# Fitting a nanobody to molybdopterin synthase

How can a binder cover a surface where acidic side chains lie among aromatic rings and leucines? Burying nonpolar groups is generally favorable, but taking water away from a charge is costly. A site on the molybdopterin synthase catalytic subunit poses this problem for a 117-residue nanobody. All structures and binding effects here are computed, not measured.

Target sequence: MVPRCQVEVLYFAKSAEIAGVRSETISVSQEIKALQLWNEIEARHPGNDMDEVEEKPKDIIKFTAENLSVDEVSQLVISPLCGAISLFVGTTRNNFEGKKVISLEYEAYLPMAENEIRKIYSDIRQKWPVKHIAVFHRLGLVPVSEASIIIAVSSAHRAASLEAVSYAIDTLKAKVPIWKKEIYEESSSSWKRNKECFWATDK

Starting nanobody: QLQLVESGGGLVQAGGSLRLSCTASGSVMRMGWFRQGPGKEREFVAYIGWQIDITYYADSVKGRFTISRDNAKNTLYLQMNSLKSEDTAVYYCAARVFVGGEPEDVWGKGTRVTVSS

Here is the predicted structure of the unmutated complex.
């Protein structure tokens, strides 16, 4: 016979209305699975929908030469279980170190970049209860005001997704092998250097 | 050390076509073509990304040259059409590789293209 234990079940919002109490203690087997616990709660308080199928978390990574779409990335992380989506959109500024920038050029070592991003996702999931995570990064030329990166994280409540997005962008900039080169406003004396920007000459 | 082996250069009449090839011995991030004409500095021709489709062409060859790749053969191509005498140059294959945590450039020895009038 499996040992039994007492667990206190806390009800919030609509579940508390249906149950008529804010908490109660029930007796369950010590080795009960989460699904079985939900089934026992549902049997005691019919009307709580505890039968929803688990939605698998999605980990999405995309590198592309094409323009990035906030709508596309946002839609990929939508979940009926989530009340918040947090986004970071990195765009090209028109200045760097006092010079006028007209574009950035991005390149990446994709096998390692993807692996490092998957490590970031693993770290996030250990720290925050997030649902879906997406990172889209544009490679090649990204003109002023266009997006080079979009990070989206969904979660039940805003704090987890906001904090996860902040962690993601900081860690990505620190650890992921993505390089950028500034392309400055062209003049006749700088034409040859502009051509070299397409081949990343800082090496 | 990465090796780049170019081929396909030769003599061709103006208006004609030629196809250059370059085979890389290992993994690359991007590959491209540069050229150096008589008495001129080396100039960019075209490049292509190796993991995703990114292509760029110099204005002087746009619409006439096509860069492509065959990842199974690890080979870069340059299809040169409507050739002009000013296209006469030594054409260099170049690759950008990831070594020791940093990107590095590797250059081929070049293949000669002569466009006769």
């Amino acid at each position: 016979m499996v040992p039994r234990c007492q667990v206190e079940v806390l009800y919030f919002a609509k579940s508390a209305e249906i149950a008529g109490v804010r908490s109660e203690t029930i007796s369950v087997s010590q080795e009960i699975k989460a699904l079985q616990l939900w089934n026992e709660i549902e049997a005691r308080h019919p009307g709580n929908d505890m039968d929803e199928v688990e939605e698998k978390p999605k980990d999405i990574i995309k590198f592309t030469a094409e323009n990035l779409s906030v709508d596309e990335v946002s839609q990929l992380v939508i979940s009926p279980l989530c009340g918040a989506i947090s986004l970071f959109v990195g765009t090209t500024r028109n200045n760097f170190e006092g010079k006028k920038v007209i574009s950035l050029e991005y390149e990446a070592y994709l096998p390692m970049a993807e692996n490092e991003i998957r490590k970031i996702y693993s770290d996030i999931r250990q720290k925050w209860p997030v649902k879906h995570i997406a990172v889209f990064h544009r490679l090649g030329l990204v003109p002023v005001s266009e997006a080079s990166i979009i990070i989206a994280v969904s979660s039940a409540h805003r704090a987890a997704s906001l904090e996860a997005v902040s962690y993601a962008i900081d860690t990505l900039k620190a650890k992921v092998p993505i390089w950028k080169k500034e392309i400055y406003e062209e003049s006749s004396s700088s034409w040859k250097r502009n051509k070299e920007c397409f081949w990343a000459t800082d090496k | 050390q990465l090796q780049l082996v170019e081929s396909g250069g030769g003599l061709v009449q103006a208006g004609g076509s030629l196809r250059l090839s370059c085979t890389a011995s290992g993994s690359v991030m991007r590959m491209g073509w540069f050229r150096q004409g008589p008495g001129k500095e080396r100039e960019f021709v075209a490049y292509i990304g190796w993991q995703i489709d990114i292509t760029y062409y110099a204005d002087s060859v746009k619409g006439r040259f096509t860069i492509s790749r065959d990842n199974a053969k690890n080979t870069l191509y340059l299809q040169m059409n409507s050739l002009k005498s000013e296209d006469t140059a030594v054409y260099y294959c170049a690759a950008r590789v990831f070594v020791g945590g940093e990107p590095e450039d590797v250059w081929g020895k070049g293949t000669r293209v002569t466009v006769s009038s």

Numbering runs sequentially along each chain, not by an antibody scheme. Replaced residues belong to the binder, and the residues they contact belong to the target. Each trial modifies the working design, the best one so far.

## Around the target's tryptophans

Problem: Trial 1 changes F to S at position 98 and P to R at position 103. F98 lies against target Y109, M112, P177 and W179, and P103 also meets W179. Does this hurt or help binding?

Solution: It is predicted to hurt greatly, and the pair is discarded. No reliable bound arrangement emerges. Polar side chains probably cover this nonpolar patch poorly, though either replacement could be responsible.

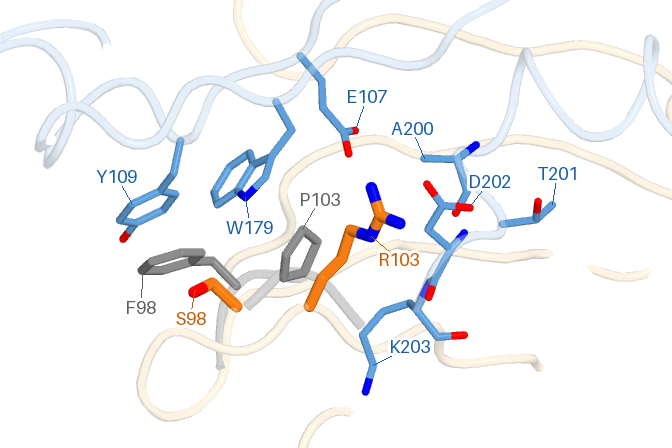
F to S at position 98 and P to R at position 103, overlaid on the earlier pose near target Y109 and W179, with old side chains gray, new ones orange and target residues blue. Dashes in these pictures mark polar contacts in a single prediction; the text counts only contacts that most of the models share.

Problem: Trial 2 changes Y to T at position 47 and R to Y at position 96. Y47 hydrogen-bonds to target E105 and touches F198 and W199; R96 forms a salt bridge with E107 and touches W199. How does binding compare with the working design's?

Solution: Predicted binding is worse, so neither stays. T47 retains only F198, while Y96 meets W199 and hydrogen-bonds to T201. Losing partners for the glutamates plausibly outweighs that new bond.

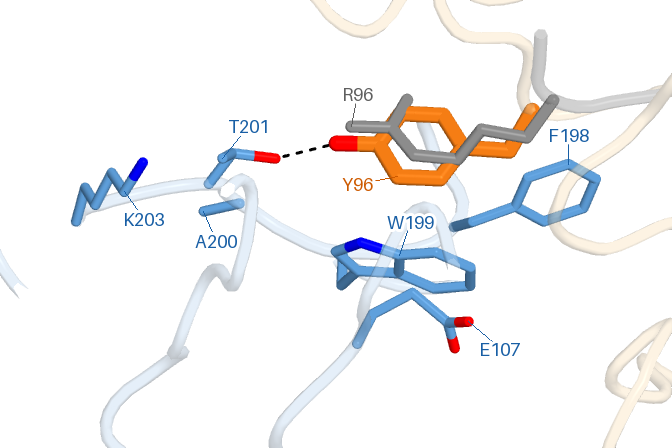
R to Y at position 96, near target E107, W199 and T201.

Problem: Trial 3 changes M to L at position 31 and D to Y at position 105. M31 grazes target W199, while D105 rests against it and forms a hydrogen bond. How does binding shift, if at all?

Solution: Computed binding shifts sharply downward, and the pair is dropped. The binder's placement is uncertain. Tyrosine might crowd W199, or leucine might disturb the binder's own packing.

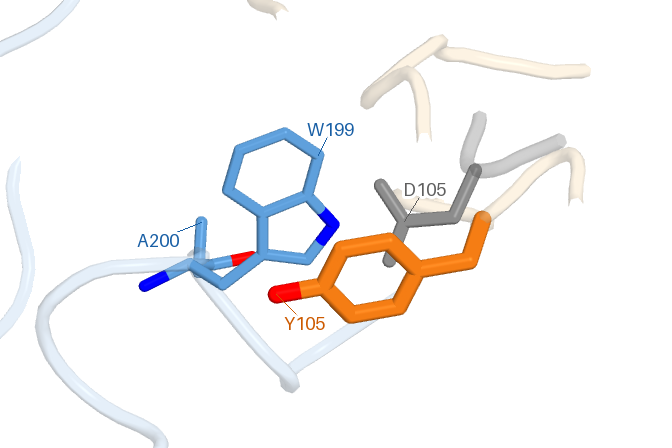
D to Y at position 105, overlaid on the earlier pose beside target W199 and A200.

Problem: Trial 4 changes I to F at position 54 and D to L at position 105. I54 touches target A65, L139 and G140; D105 hydrogen-bonds to W199. Does this hurt or help?

Solution: Neither, by prediction, so the working design stands. F54 keeps the same neighbors, and L105 touches W199 without the hydrogen bond, which therefore seems dispensable. Elsewhere, binder F44 and Y56 reach target E196 and K195 respectively, while binder R30 loses its bond to the F198 backbone.

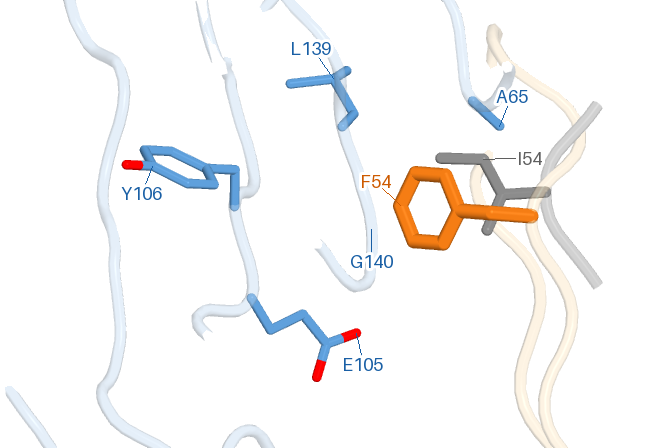
I to F at position 54, near target A65, L139 and G140.

Problem: Trial 5 repeats I to F at position 54, beside target A65, L139 and G140, with R to K at position 96, where arginine meets E107 and W199. How does the variant compare?

Solution: It is predicted to bind worse and is set aside, with no dependable geometry. Since F54 is tolerated in trial 4, suspicion falls on lysine, which keeps the charge but lacks arginine's flat guanidinium group.

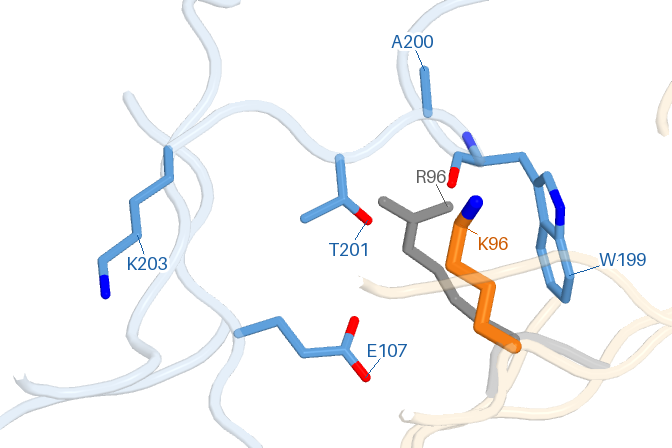
R to K at position 96, near target E107 and W199.

Problem: Trial 6 changes M to W at position 31 and E to Q at position 104. M31 only brushes target W199, and E104 has no lasting target contact. Does binding shift?

Solution: Predicted binding falls steeply, and both are rejected. The variant cannot be placed reliably, and the old contacts do not explain the loss. Together with trial 3, it suggests that M31 may support the binder's shape.

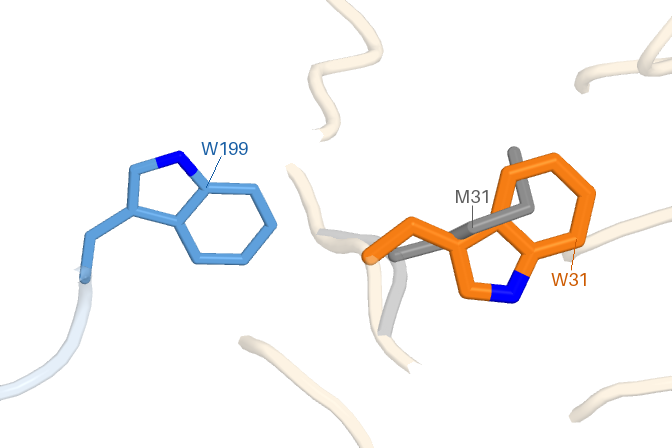
M to W at position 31, overlaid on the earlier pose beside target W199.

Problem: Trial 7 changes R to N at position 96 and F to V at position 98. R96 engages target E107 and W199; F98 covers Y109, M112, P177 and W179. Does this hurt or help?

Solution: It hurts badly in the prediction, leaving no trustworthy pose, and neither is kept. Asparagine cannot form a salt bridge and valine lacks the ring's reach, so both may contribute.

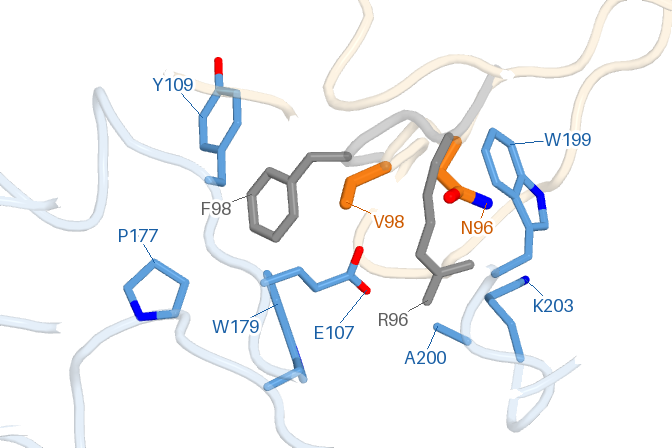
R to N at position 96 and F to V at position 98, overlaid on the earlier pose near target E107, Y109 and W179.

## Beside target L110 and L141

Problem: Trial 8 changes Q to Y at position 51 and Y to R at position 56. Q51 touches target L110, while Y56 lies against L141 and F198. How does the variant compare?

Solution: It is predicted to bind better and becomes the working design. Y51 spans L110 and P111, and R56 keeps its predecessor's neighbors. Binder F44 reaches target C197, although binder D59 approaches the like-charged E196. The ring may cover the helix more fully, and arginine may suit the acidic surroundings, but their effects are not separated.

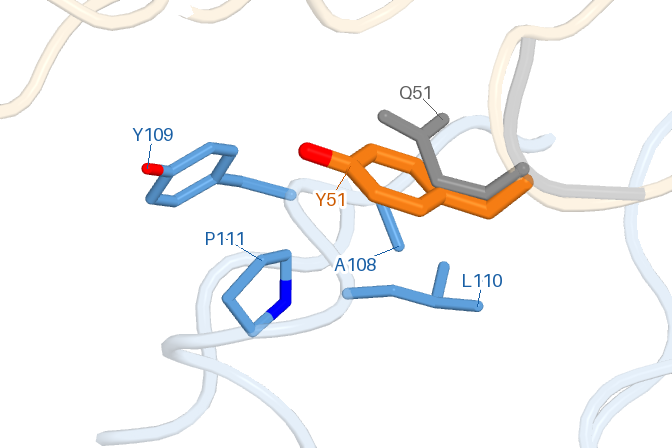
Q to Y at position 51, near target L110 and P111.

Problem: Trial 9 changes R to Y at position 56 and F to L at position 98. R56 meets target L141 and F198; F98 meets Y109, M112, P177 and W179. How does binding shift, if at all?

Solution: Modelled binding shifts downward, so the working design stays. Y56 adds a hydrogen bond to the L141 backbone, but L98 loses M112 and P177. Thinner coverage there, the lost positive charge, or both could explain the decline.

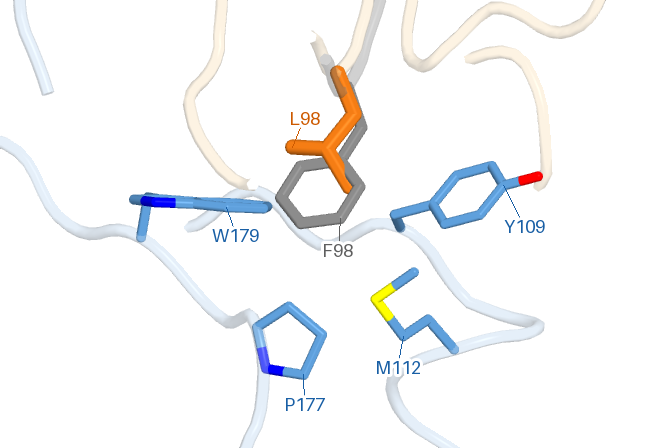
F to L at position 98, among target Y109, M112, P177 and W179.

Problem: Trial 10 changes I to Y at position 52 and R to Y at position 56. I52 nestles against target T64, A65 and L139, and R56 against L141 and F198. Does this hurt or help?

Solution: It is expected to hurt severely and is dropped. No convincing complex emerges. Tyrosine may be too large for position 52, though the loss of R56 confounds that reading.

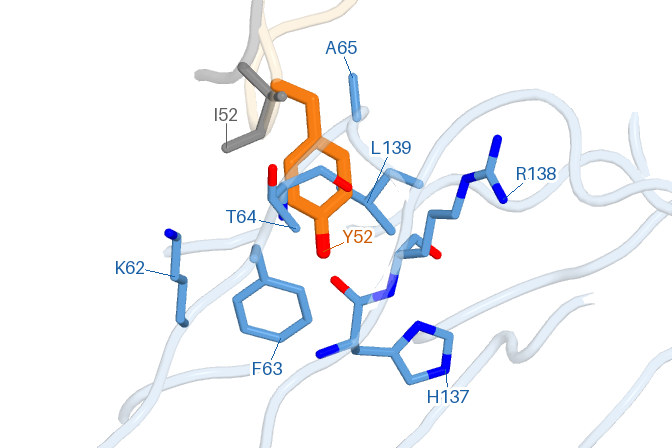
I to Y at position 52, overlaid on the earlier pose near target T64, A65 and L139.

## Along target E105, E107 and Y109

Problem: Trial 11 changes M to I at position 29 and D to M at position 105. M29 touches target E107, A108, Y109 and W179; D105 hydrogen-bonds to W199. How does the variant compare?

Solution: Predicted binding is better, and both replacements carry forward. I29 keeps E107, Y109 and W179, while M105 rests on W199 without the hydrogen bond. The contacts alone do not explain the gain. Isoleucine's lower flexibility might help, as might removing a charge beside the tryptophan.

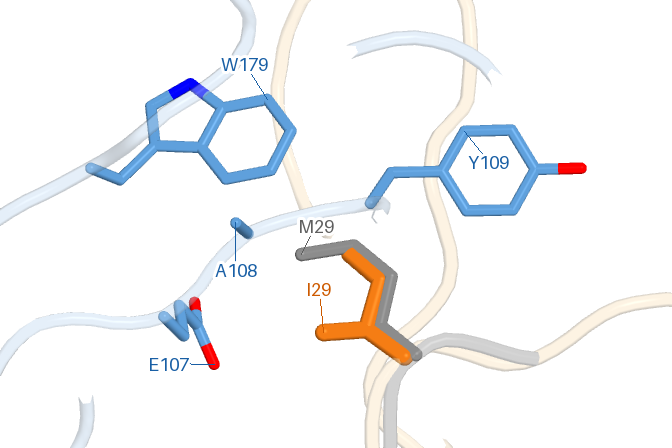
M to I at position 29, near target E107, Y109 and W179.

Problem: Trial 12 changes Y to H at position 47 and Y to L at position 51. Y47 hydrogen-bonds to target E105 and touches W199; Y51 now covers Y109, L110 and P111. Does binding shift?

Solution: Computed binding drops a long way, and neither stays. The new contacts are uncertain, but histidine may fall short of E105, and leucine offers less flat surface than tyrosine.

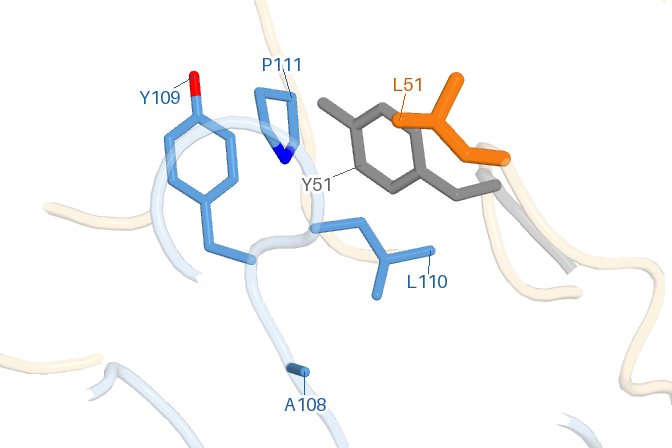
Y to L at position 51, near target Y109, L110 and P111.

Problem: Trial 13 changes R to K at position 30 and R to Y at position 56. R30 forms salt bridges with target E105 and E107 and touches W199; R56 touches L141. Does this hurt or help?

Solution: It is predicted to hurt, and the pair is discarded. K30 keeps the salt bridges and bonds to the backbone of C197 and F198, but leaves W199. Y56 bonds to the L141 backbone. The binder also moves on the target, making the cause hard to assign.

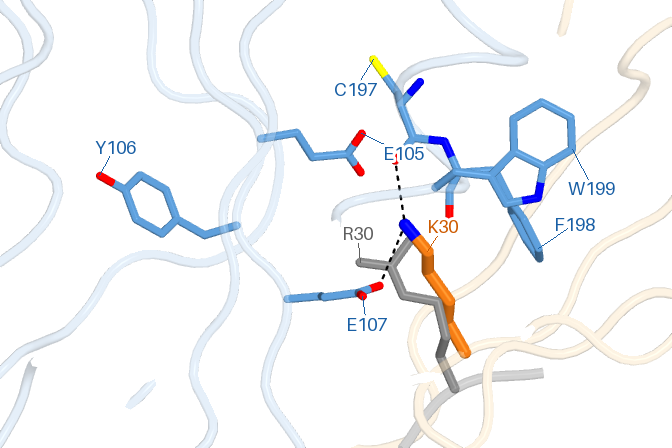
R to K at position 30, near target E105, E107, C197 and F198.

Problem: Trial 14 changes Y to N at position 51 and R to Y at position 56. Y51 lies across target Y109, L110 and P111, with R56 on L141. How does the variant compare?

Solution: It is expected to bind far worse and is rejected, without a settled pose. Small, polar asparagine probably covers this nonpolar stretch poorly, and losing arginine may add to the cost.

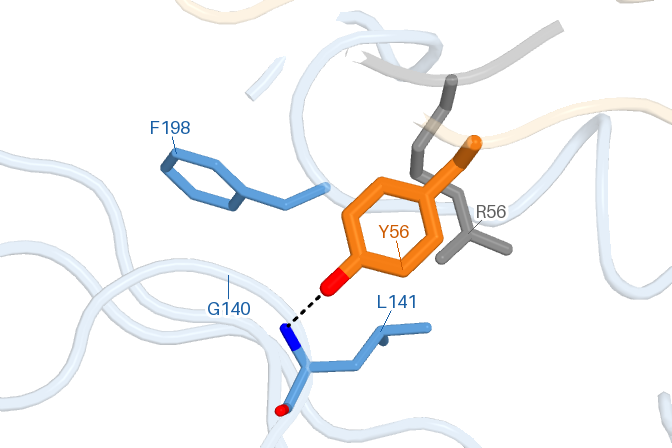
R to Y at position 56, near target G140, L141 and F198.

## The target's L139 loop and its surroundings

Problem: Trial 15 changes V to I at position 28 and I to L at position 54. V28 has no consistent target contact; I54 touches target A65, L139 and G140. How does binding shift, if at all?

Solution: Predicted binding shifts upward, and both join the working design. I28 skims Y109, and L54 keeps the same partners. Binder S27 gains a hydrogen bond to Y109, while binder R30 and I52 reach target F198 and F63 respectively. The benefit may come from neighboring residues settling differently.

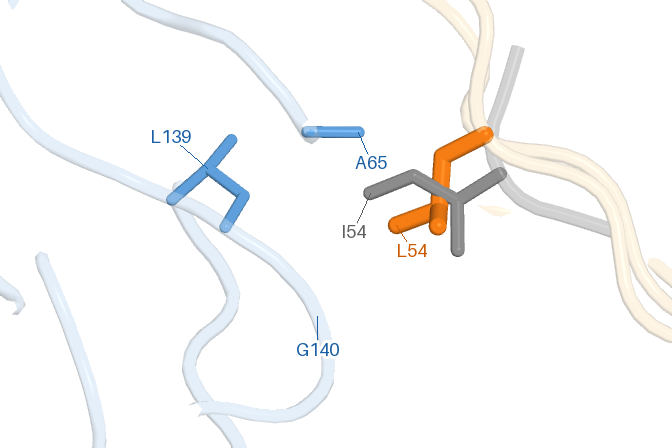
I to L at position 54, beside target A65, L139 and G140.

Problem: Trial 16 changes R to K at position 30 and G to S at position 49. R30 pairs with target E105 and E107 and touches F198 and W199; G49 has no regular partner. Does this hurt or help?

Solution: Neither, as computed, and the working design stays. K30 keeps the salt bridges but loses the aromatic contacts, while S49 remains unengaged. Positive charge may thus matter most at position 30, which hints that Y56 contributes to the loss in trial 13.

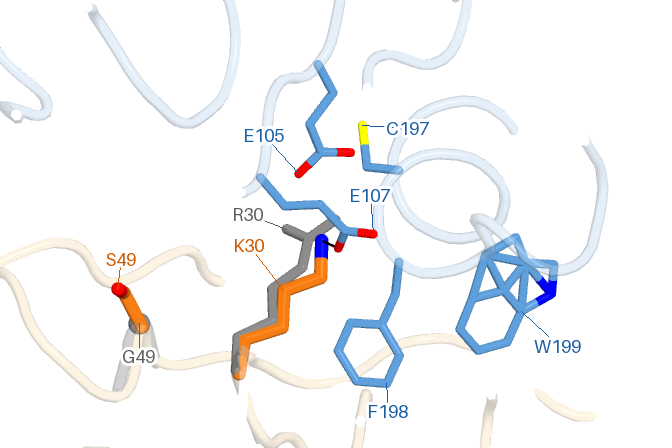
R to K at position 30 and G to S at position 49, with target E105, E107, F198 and W199.

Problem: Trial 17 changes Y to Q at position 51 and R to Y at position 56. Y51 covers target Y109, L110 and P111; R56 touches L141 and now bonds to the K195 backbone. How does the variant compare?

Solution: It is predicted to bind worse and is not kept. Q51 loses Y109, while Y56 touches and hydrogen-bonds to K195 but leaves L141. Reduced nonpolar coverage is a plausible cause, and this reversal of trial 8 again favors Y51 and R56 as a pair.

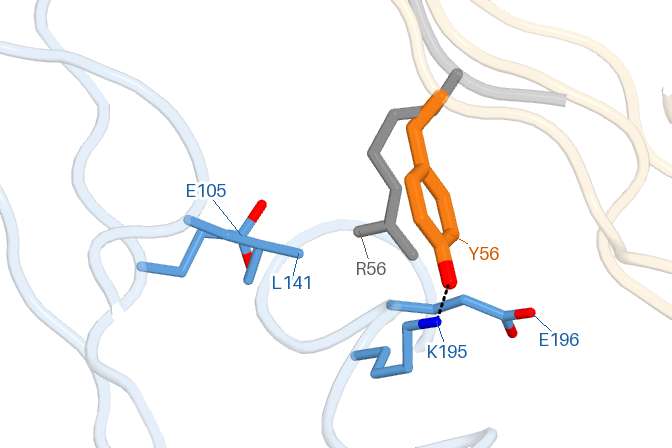
R to Y at position 56, near target L141, K195 and E196.

## The whole interface

The best design comes from trial 15 and differs from the start by carrying I28, I29, Y51, L54, R56 and M105. It is predicted to bind far better than the starting nanobody, with moderate confidence in the modelled interface.

Final nanobody: QLQLVESGGGLVQAGGSLRLSCTASGSIIRMGWFRQGPGKEREFVAYIGWYIDLTRYADSVKGRFTISRDNAKNTLYLQMNSLKSEDTAVYYCAARVFVGGEPEMVWGKGTRVTVSS

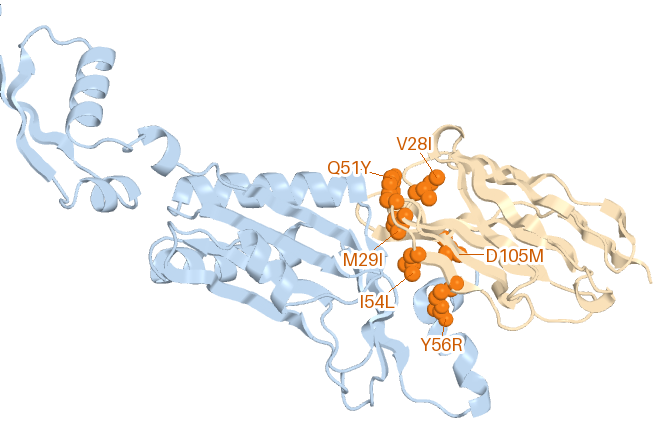
The final complex, with the target pale blue, the binder pale orange and side chains that differ from the start as orange spheres.

Because replacements come in pairs, lessons about single positions remain inferences. The predictions favor meeting target E105 and E107 with a positive side chain at binder position 30, arginine at 96 and a hydrogen-bonding tyrosine at 47.

Around these charges, they favor fitted nonpolar surfaces: binder F98 and P103 against target W179, binder I29 by target Y109, and binder I52 and L54 by target A65 and L139. Binder Y51 over target L110 and P111 does well together with binder R56. Target W199 sits among binder F34, A94 and M105, and apparently needs no hydrogen bond from position 105.

The predictions argue against shrinking binder residues 47, 51 or 98, giving up arginine at 56 or 96, placing a bulky ring at 52, or disturbing binder M31, however little of the target it touches.